The target is putative 2'-deoxynucleoside 5'-phosphate N-hydrolase 1, from Bacteria candidate phyla.

Target sequence: MKIYFAGSITGGRADQGLYLQIIEVLNHYGEVLTEHIGDSLLGDGGEESDVFSIFNRDVGWLESSDMVVAEVTQVSMGVGYELGIAEKLGKKVICLYRPQEKRISAMVLGNKAFTVLPYETIQDLQIIFEKELS

Starting nanobody (both chains are numbered sequentially): QVQLVESGGGLVQAGGSLRLSCAASGYKGTFAYMGWYRQAPGKERELVAGIGSLDGTTYYADSVKGRFTISRDNAKNTVYLQMNSLKPEDTAVYYCAAVETKGSIRFYWGQGTQVTVSS

Predicted structure:
């Protein structure tokens, strides 16, 4: 099973550790594809690729995946765009958010095509993924 | 073959210190991320600390902030974890992790080193 992981690049360095933990748990269920750990956040040489190549690669990964998992706590235009493509392609979409003072967009919370679930801990994610991905 | 070898574990009194090392071999290049996980008996494995290759950005679990320090020697493909003010709750098997990000995400794991903190 191929899982596309979407999360905000602008979520800061604290979210880097969170995203790595989410991806590590998802790897128990399948192969994870993501832009956020690769070129810009973990330094694998992303500045050598032009924006057209990055876009086509990332959309290709999304199209080839069996499902999408998105962390939507931080506002991200890129995640919103990927969620729109995933819905049009009929992919299974799970959106994860941390309960906070910030509101999550109605375009996510109100979209019945997505499974939108709150979490607080990595243990919560383990329970969610066992139910939703097994 | 990528191999990660941990060292520096052992038995220590509460309040003491240990320094863990992890040397990576069999990889052509620099891992995008290296870090330490731990697993206590009957518990899930948890991320303790991590460090990125480009800017040295670090992550620490809340339970270890201010007590543990991660560092990296890119020339030796080695990551270190300095553990100070150790508590019995830090008792676990500590695993080195290295993350390859070209294509799909891949985690490489060491065999683990036992850390035991006596009260």
């Amino acid at each position: 099973m191929k899982i596309y992981f979407a999360g905000s690049i602008t979520g800061g360095r604290a979210d880097q550790g969170l995203y790595l933990q989410i991806i590590e748990v998802l790897n128990h269920y399948g192969e994870v594809l993501t832009e956020h750990i690769g070129d810009s956040l973990l330094g694998d040489g992303g500045e050598e690729s032009d924006v057209f190549s990055i876009f086509n690669r990332d959309v290709g990964w999304l199209e080839s995946s069996d499902m999408v998992v998105a962390e939507v706590t931080q506002v991200s235009m890129g995640v919103g765009y990927e969620l729109g493509i995933a819905e049009k392609l009929g992919k299974k979409v799970i959106c994860l958010y941390r309960p906070q003072e910030k509101r999550i967009s109605a375009m996510v919370l109100g979209n019945k095509a997505f499974t939108v679930l709150p979490y607080e801990t990595i243990q919560d994610l383990q329970i969610i993924f066992e139910k939703e991905l097994s | 073959q990528v191999q990660l070898v941990e060292s520096g574990g052992g038995l220590v009194q509460a309040g003491g210190s240990l320094r863990l090392s992890c040397a990576a071999s069999g990889y052509k290049g620099t891992f995008a991320y290296m870090g330490w996980y731990r697993q206590a008996p009957g518990k899930e494995r948890e991320l303790v600390a991590g460090i990125g290759s480009l800017d040295g950005t670090t992550y620490y679990a809340d339970s270890v902030k201010g007590r543990f320090t991660i560092s990296r020697d890119n020339a030796k493909n080695t990551v270190y974890l300095q553990m100070n003010s150790l508590k019995p709750e830090d008792t676990a098997v500590y695993y080195c992790a290295a993350v390859e990000t070209k294509g799909s995400i891949r985690f490489y794991w060491g065999q683990g080193t036992q850390v035991t903190v006596s009260s």

All structures and binding outcomes here are computed estimates that only experiments could confirm.

The first mutant carries Leu54→Ser in the binder's CDR2, and predicted binding stays put. Leucine rests against target Gly43, whereas serine only grazes target Asp44, and binder Asp55 loses its salt bridge to target Arg13. Neither original contact seems essential. The starting design remains the incumbent, the best so far and the base for the next mutant.

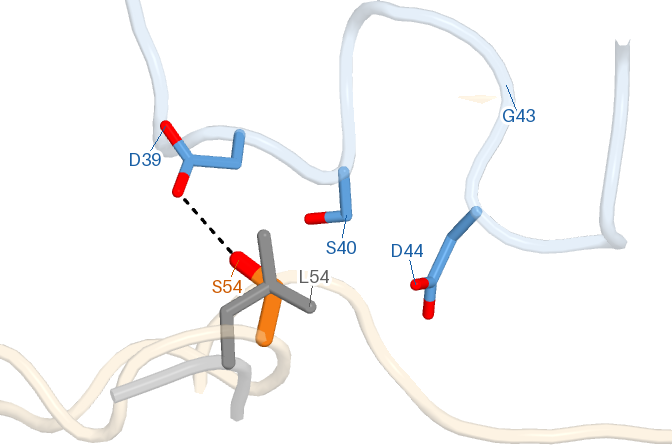
Binder Leu54→Ser, with the old side chain in gray, the new one in orange, and target Asp39, Ser40, Gly43 and Asp44 in blue. Here and below, any dashes link polar atoms that lie close in one sampled model; some don't hold up in repeat predictions, and the text doesn't count them.

Taken alone, Ala32→Trp in CDR1 may well loosen predicted binding. The small alanine sits against target Leu42, but with tryptophan the binder cannot be placed reliably. A plausible inference is that the large indole ring lacks room. Alanine stays.

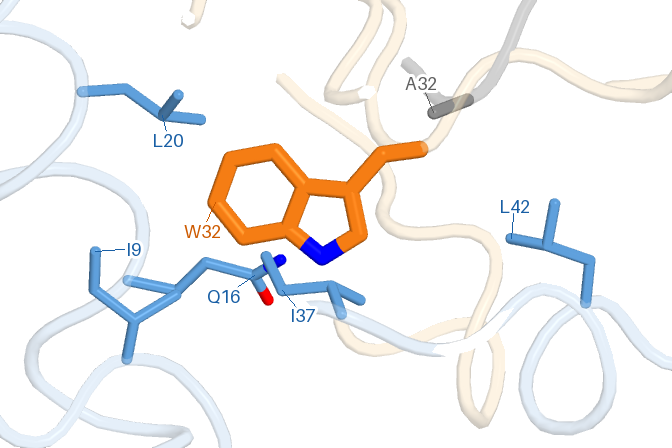
Binder Ala32→Trp, with target Ile9, Gln16, Leu20, Ile37 and Leu42.

Carrying Ser104→His in CDR3, the nanobody is predicted to be a far weaker binder than the incumbent. Serine lies against target Glu31 and hydrogen-bonds to it. The histidine mutant has no dependable bound structure, so the cause remains unclear, and serine is kept.

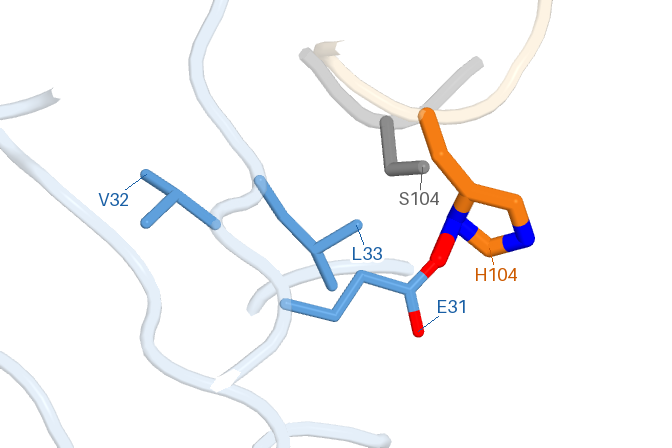
Binder Ser104→His, with target Glu31, Val32 and Leu33.

The mutant combining Ser53→Arg and Leu54→Ser in CDR2 with Ile105→Val in CDR3 is expected to bind more strongly. Where Ser53 only brushes target Leu42 and Gly43, the long, positive arginine forms a salt bridge with target Asp39. Binder position 54 shifts its contact from target Gly43 to Leu42. Valine, one carbon smaller than isoleucine, keeps the hydrophobic contacts with target Ile23 and Ile37 and the backbone-to-backbone hydrogen bond with Val32, while trading packing against Thr34 for Val32.

The charge pair is a tempting explanation, but no single replacement can be credited, and the only one tested alone, Leu54→Ser, is neutral. All three pass into the new incumbent.

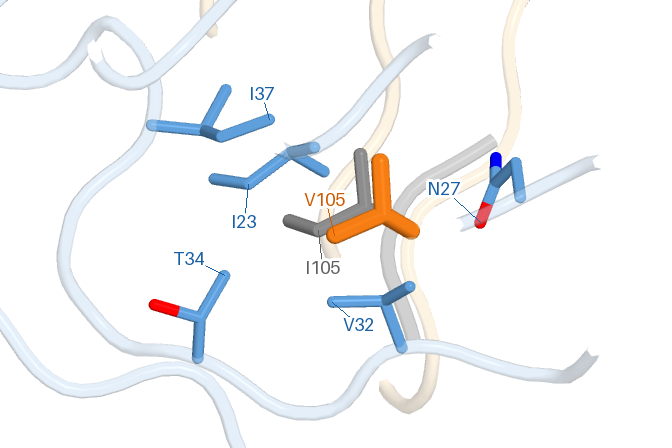
Binder Ile105→Val, with target Ile23, Asn27, Val32, Thr34 and Ile37.

Owing to Gly52→Trp in CDR2, the modelled complex weakens. Glycine has no lasting contact, while tryptophan leans on target Gln16 and hydrogen-bonds to the backbone of Ile37. However, binder Tyr33 loses target Gln16, and binder Val105 loses target Ile37. The ring appears to win its contacts at its neighbours' expense, and glycine stays.

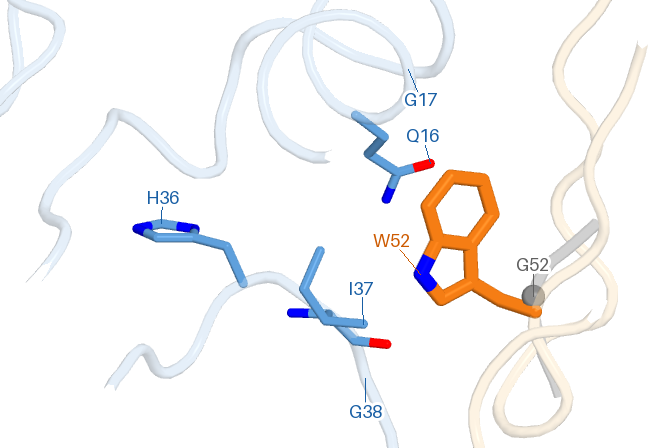
Binder Gly52→Trp, with target Gln16, Gly17, His36, Ile37 and Gly38.

Mutant Gly103→Val, in CDR3, behaves in the prediction as a compromised binder. Glycine skims target Leu33 and Trp61, valine skims Glu31 and Leu33, and binder Tyr37 gains contact with target Glu24. These contacts do not explain the decline; perhaps the loop needs a backbone shape that glycine adopts more easily. The incumbent stands.

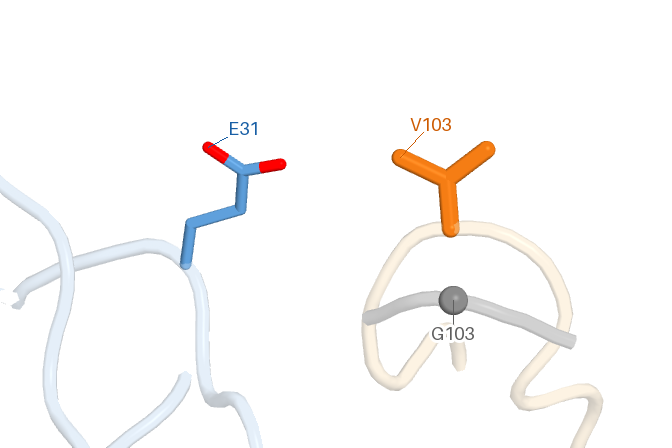
Binder Gly103→Val, with target Glu31.

What happens with Thr101→Arg in CDR3 is that predicted binding goes up. Threonine touches only target Ile37. Arginine keeps that contact, reaches target Trp61 and hydrogen-bonds to the backbone of Glu35 and Ile37, while binder Ala32 also gains contact with Ile37. Arginine's tip has several hydrogen-bond donors suited to a loop's exposed carbonyls, which apparently outweighs the like charge of nearby target Arg57. This mutant becomes the incumbent.

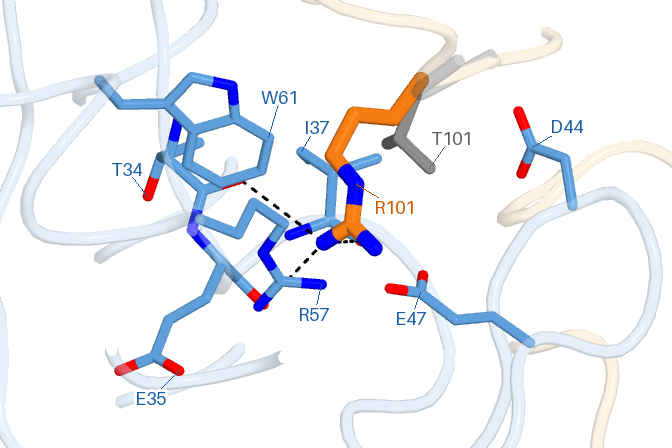
Binder Thr101→Arg, with target residues including Thr34, Glu35, Ile37, Arg57 and Trp61.

On its own, Tyr59→Lys in CDR2 is predicted to leave the nanobody bound far less tightly. Tyrosine covers target Gly17, where the absence of a side chain lets a flat ring approach the helix closely. With lysine, no convincing bound arrangement emerges, possibly because a flexible, charged chain cannot supply that flat face. Tyrosine is retained.

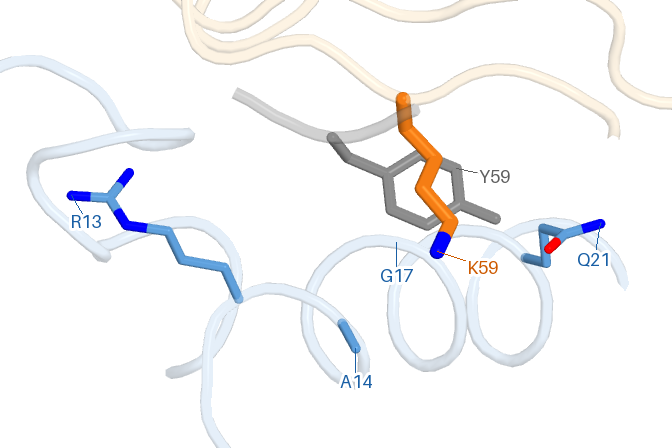
Binder Tyr59→Lys, with target Arg13, Ala14, Gly17 and Gln21.

Carrying Thr57→Ser in CDR2, the nanobody is expected to bind much as the incumbent does. Threonine hardly reaches target Arg13 and Gln16; serine settles against the first and hydrogen-bonds to the second, and binder Tyr33 picks up contact with Gln16. Extra contacts need not pay, perhaps because polar groups already have good partners in water. The replacement is not kept.

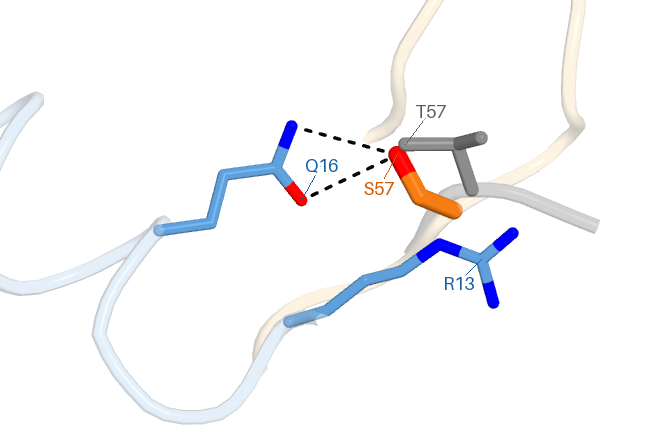
Binder Thr57→Ser, with target Arg13 and Gln16.

The Phe107→Ile mutant, in CDR3, is computed to bind far less strongly. Phenylalanine spans Leu20, Ile23 and Glu24 along a target helix, whereas isoleucine leaves the binder's placement uncertain. Both are hydrophobic, so the ring's reach and shape probably matter too. Phenylalanine stays.

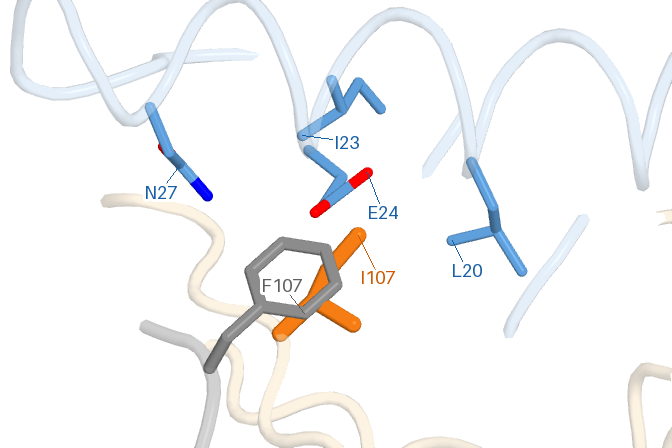
Binder Phe107→Ile, with target Leu20, Ile23, Glu24 and Asn27.

As a result of Tyr33→Trp in CDR1, the predicted complex weakens. In the incumbent, this tyrosine has no steady partner on the target. Tryptophan reaches target Leu20, but the binder's framework Leu47 loses that same residue, suggesting that the larger ring disturbs existing packing. The mutant is set aside.

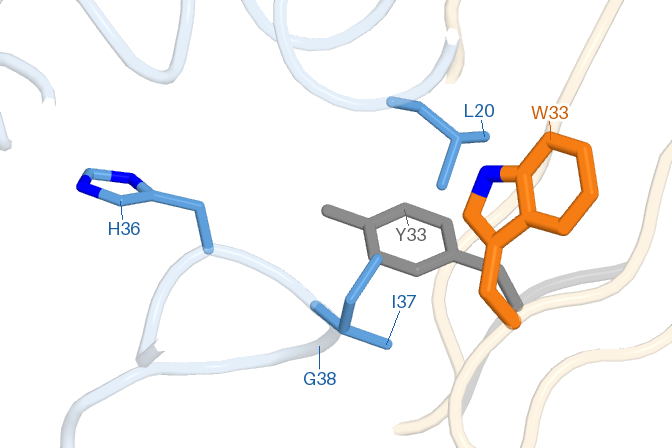
Binder Tyr33→Trp, with target Leu20, His36, Ile37 and Gly38.

Mutant Ser104→Phe, in CDR3, behaves as the incumbent's equal in predicted binding. Serine contacts only target Glu31, while phenylalanine spreads across Lys2, Glu31, Val32 and Leu33 to no clear benefit. Since a large ring is tolerated, size alone is unlikely to explain the histidine result, although that came in an earlier background. Serine remains.

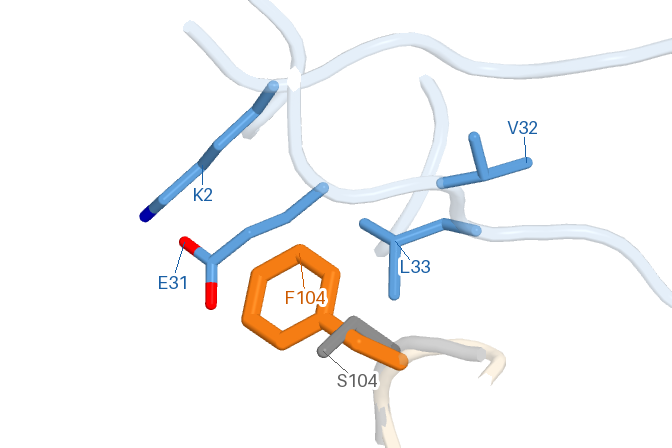
Binder Ser104→Phe, with target Lys2, Glu31, Val32 and Leu33.

With Gly56→Ile and Thr57→Asp in CDR2 plus Arg101→Leu in CDR3, predicted binding goes down sharply. Binder position 56, previously without a stable contact, gains a backbone hydrogen bond to target Arg13, and Asp57 turns a glancing contact with that arginine into a salt bridge. Binder Tyr33 also engages target Gln16 and the Ile37 backbone.

Leu101 still touches target Ile37, but gives up Trp61 and the hydrogen bonds to the loop backbone. Binder Ala32 and Val99 lose target Ile37, and binder Leu47 loses target Leu20. Removing Arg101 is a likely contributor, given its earlier benefit, but the three effects cannot be separated. None of the replacements is kept.

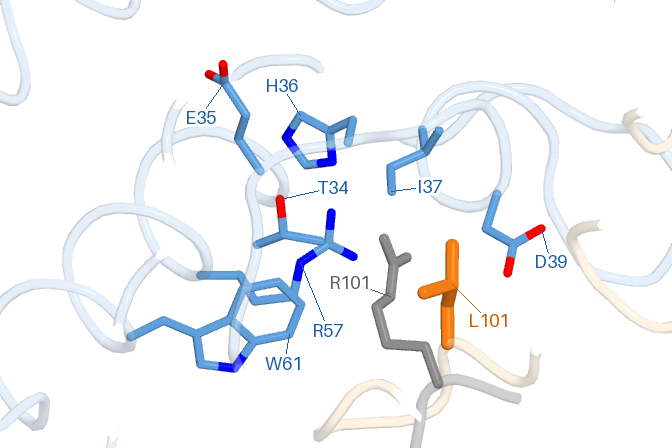
Binder Arg101→Leu, with target residues including Thr34, Glu35, Ile37, Arg57 and Trp61.

Taken alone, Tyr33→Val in CDR1 may well tighten predicted binding. Tyrosine has no persistent contact, and valine only brushes target Leu20 and Gly38, so direct contacts explain little. Since the larger tryptophan does worse, one inference is that less bulk here lets the surrounding interface settle. This mutant becomes the incumbent.

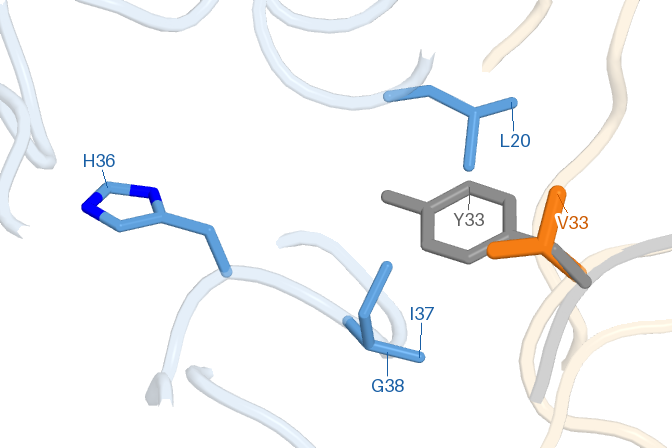
Binder Tyr33→Val, with target Leu20, His36, Ile37 and Gly38.

Carrying Phe107→Asn in CDR3, the nanobody is expected to be a far weaker binder. The ring lying across target Leu20, Ile23 and Glu24 gives way to a short polar amide, and no trustworthy complex is found. Together with the isoleucine result, this suggests that the helix calls for a broad, nonpolar ring. Phenylalanine is kept.

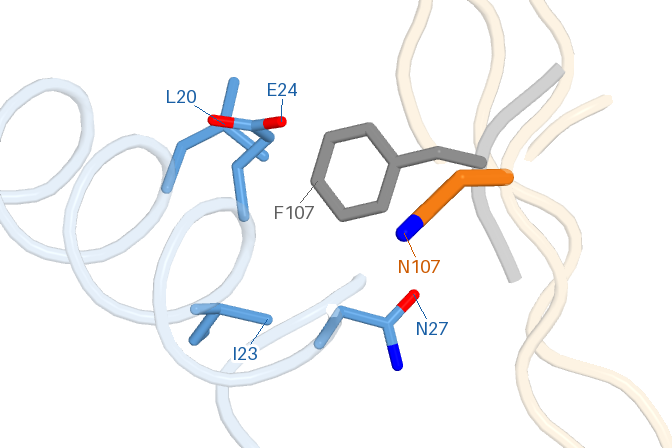
Binder Phe107→Asn, laid onto the incumbent's pose, with target Leu20, Ile23, Glu24 and Asn27.

The best design overall carries Tyr33→Val, Ser53→Arg, Leu54→Ser, Thr101→Arg and Ile105→Val. It is predicted to bind far better than the starting nanobody, and its interface is modelled with confidence.

Final sequence: QVQLVESGGGLVQAGGSLRLSCAASGYKGTFAVMGWYRQAPGKERELVAGIGRSDGTTYYADSVKGRFTISRDNAKNTVYLQMNSLKPEDTAVYYCAAVERKGSVRFYWGQGTQVTVSS

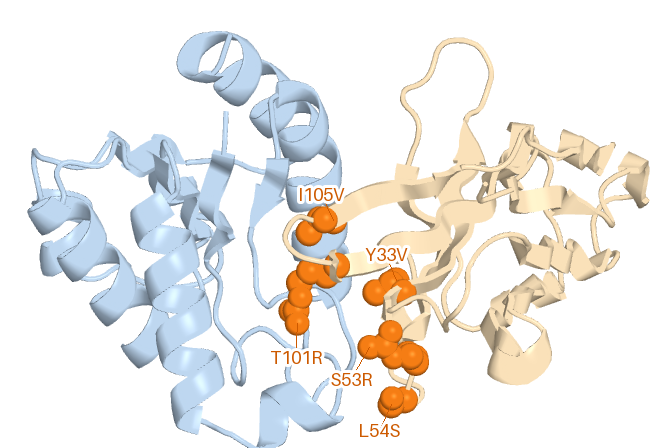
The whole final complex, with the target in pale blue, the binder in pale orange, and side chains that differ from the start as orange spheres.

Against this target, the predictions favor a binder anchored by CDR3. Phenylalanine at 107 covers the target helix at Leu20, Ile23 and Glu24. A branched hydrophobic residue at 105 meets target Ile23 and Ile37 while pairing backbones with Val32. Arginine at 101 donates hydrogen bonds to the target backbone at Thr34, Glu35 and Ile37 and rests on Trp61, and binder Val99 adds packing against Ile37.

Beyond CDR3, they favor tyrosine at binder position 59, over target Gln16 and Gly17. The framework also takes part, though no mutant tests it: binder Leu47 meets target Gly17, Leu20 and Gln21, while binder Arg45 and Trp109 engage target Glu24 through a salt bridge and packing, respectively. In the final model, target Asp39 hydrogen-bonds to binder Ser54, and the Arg53 salt bridge is no longer among the main contacts, so it should not be treated as a requirement.

The predictions disfavor tryptophan at binder positions 32, 33 and 52, where small residues fare better, as well as valine at 103, histidine at 104 and loss of the rings at 59 and 107. Be wary of new contacts that come at the cost of existing packing on target Leu20 or Ile37.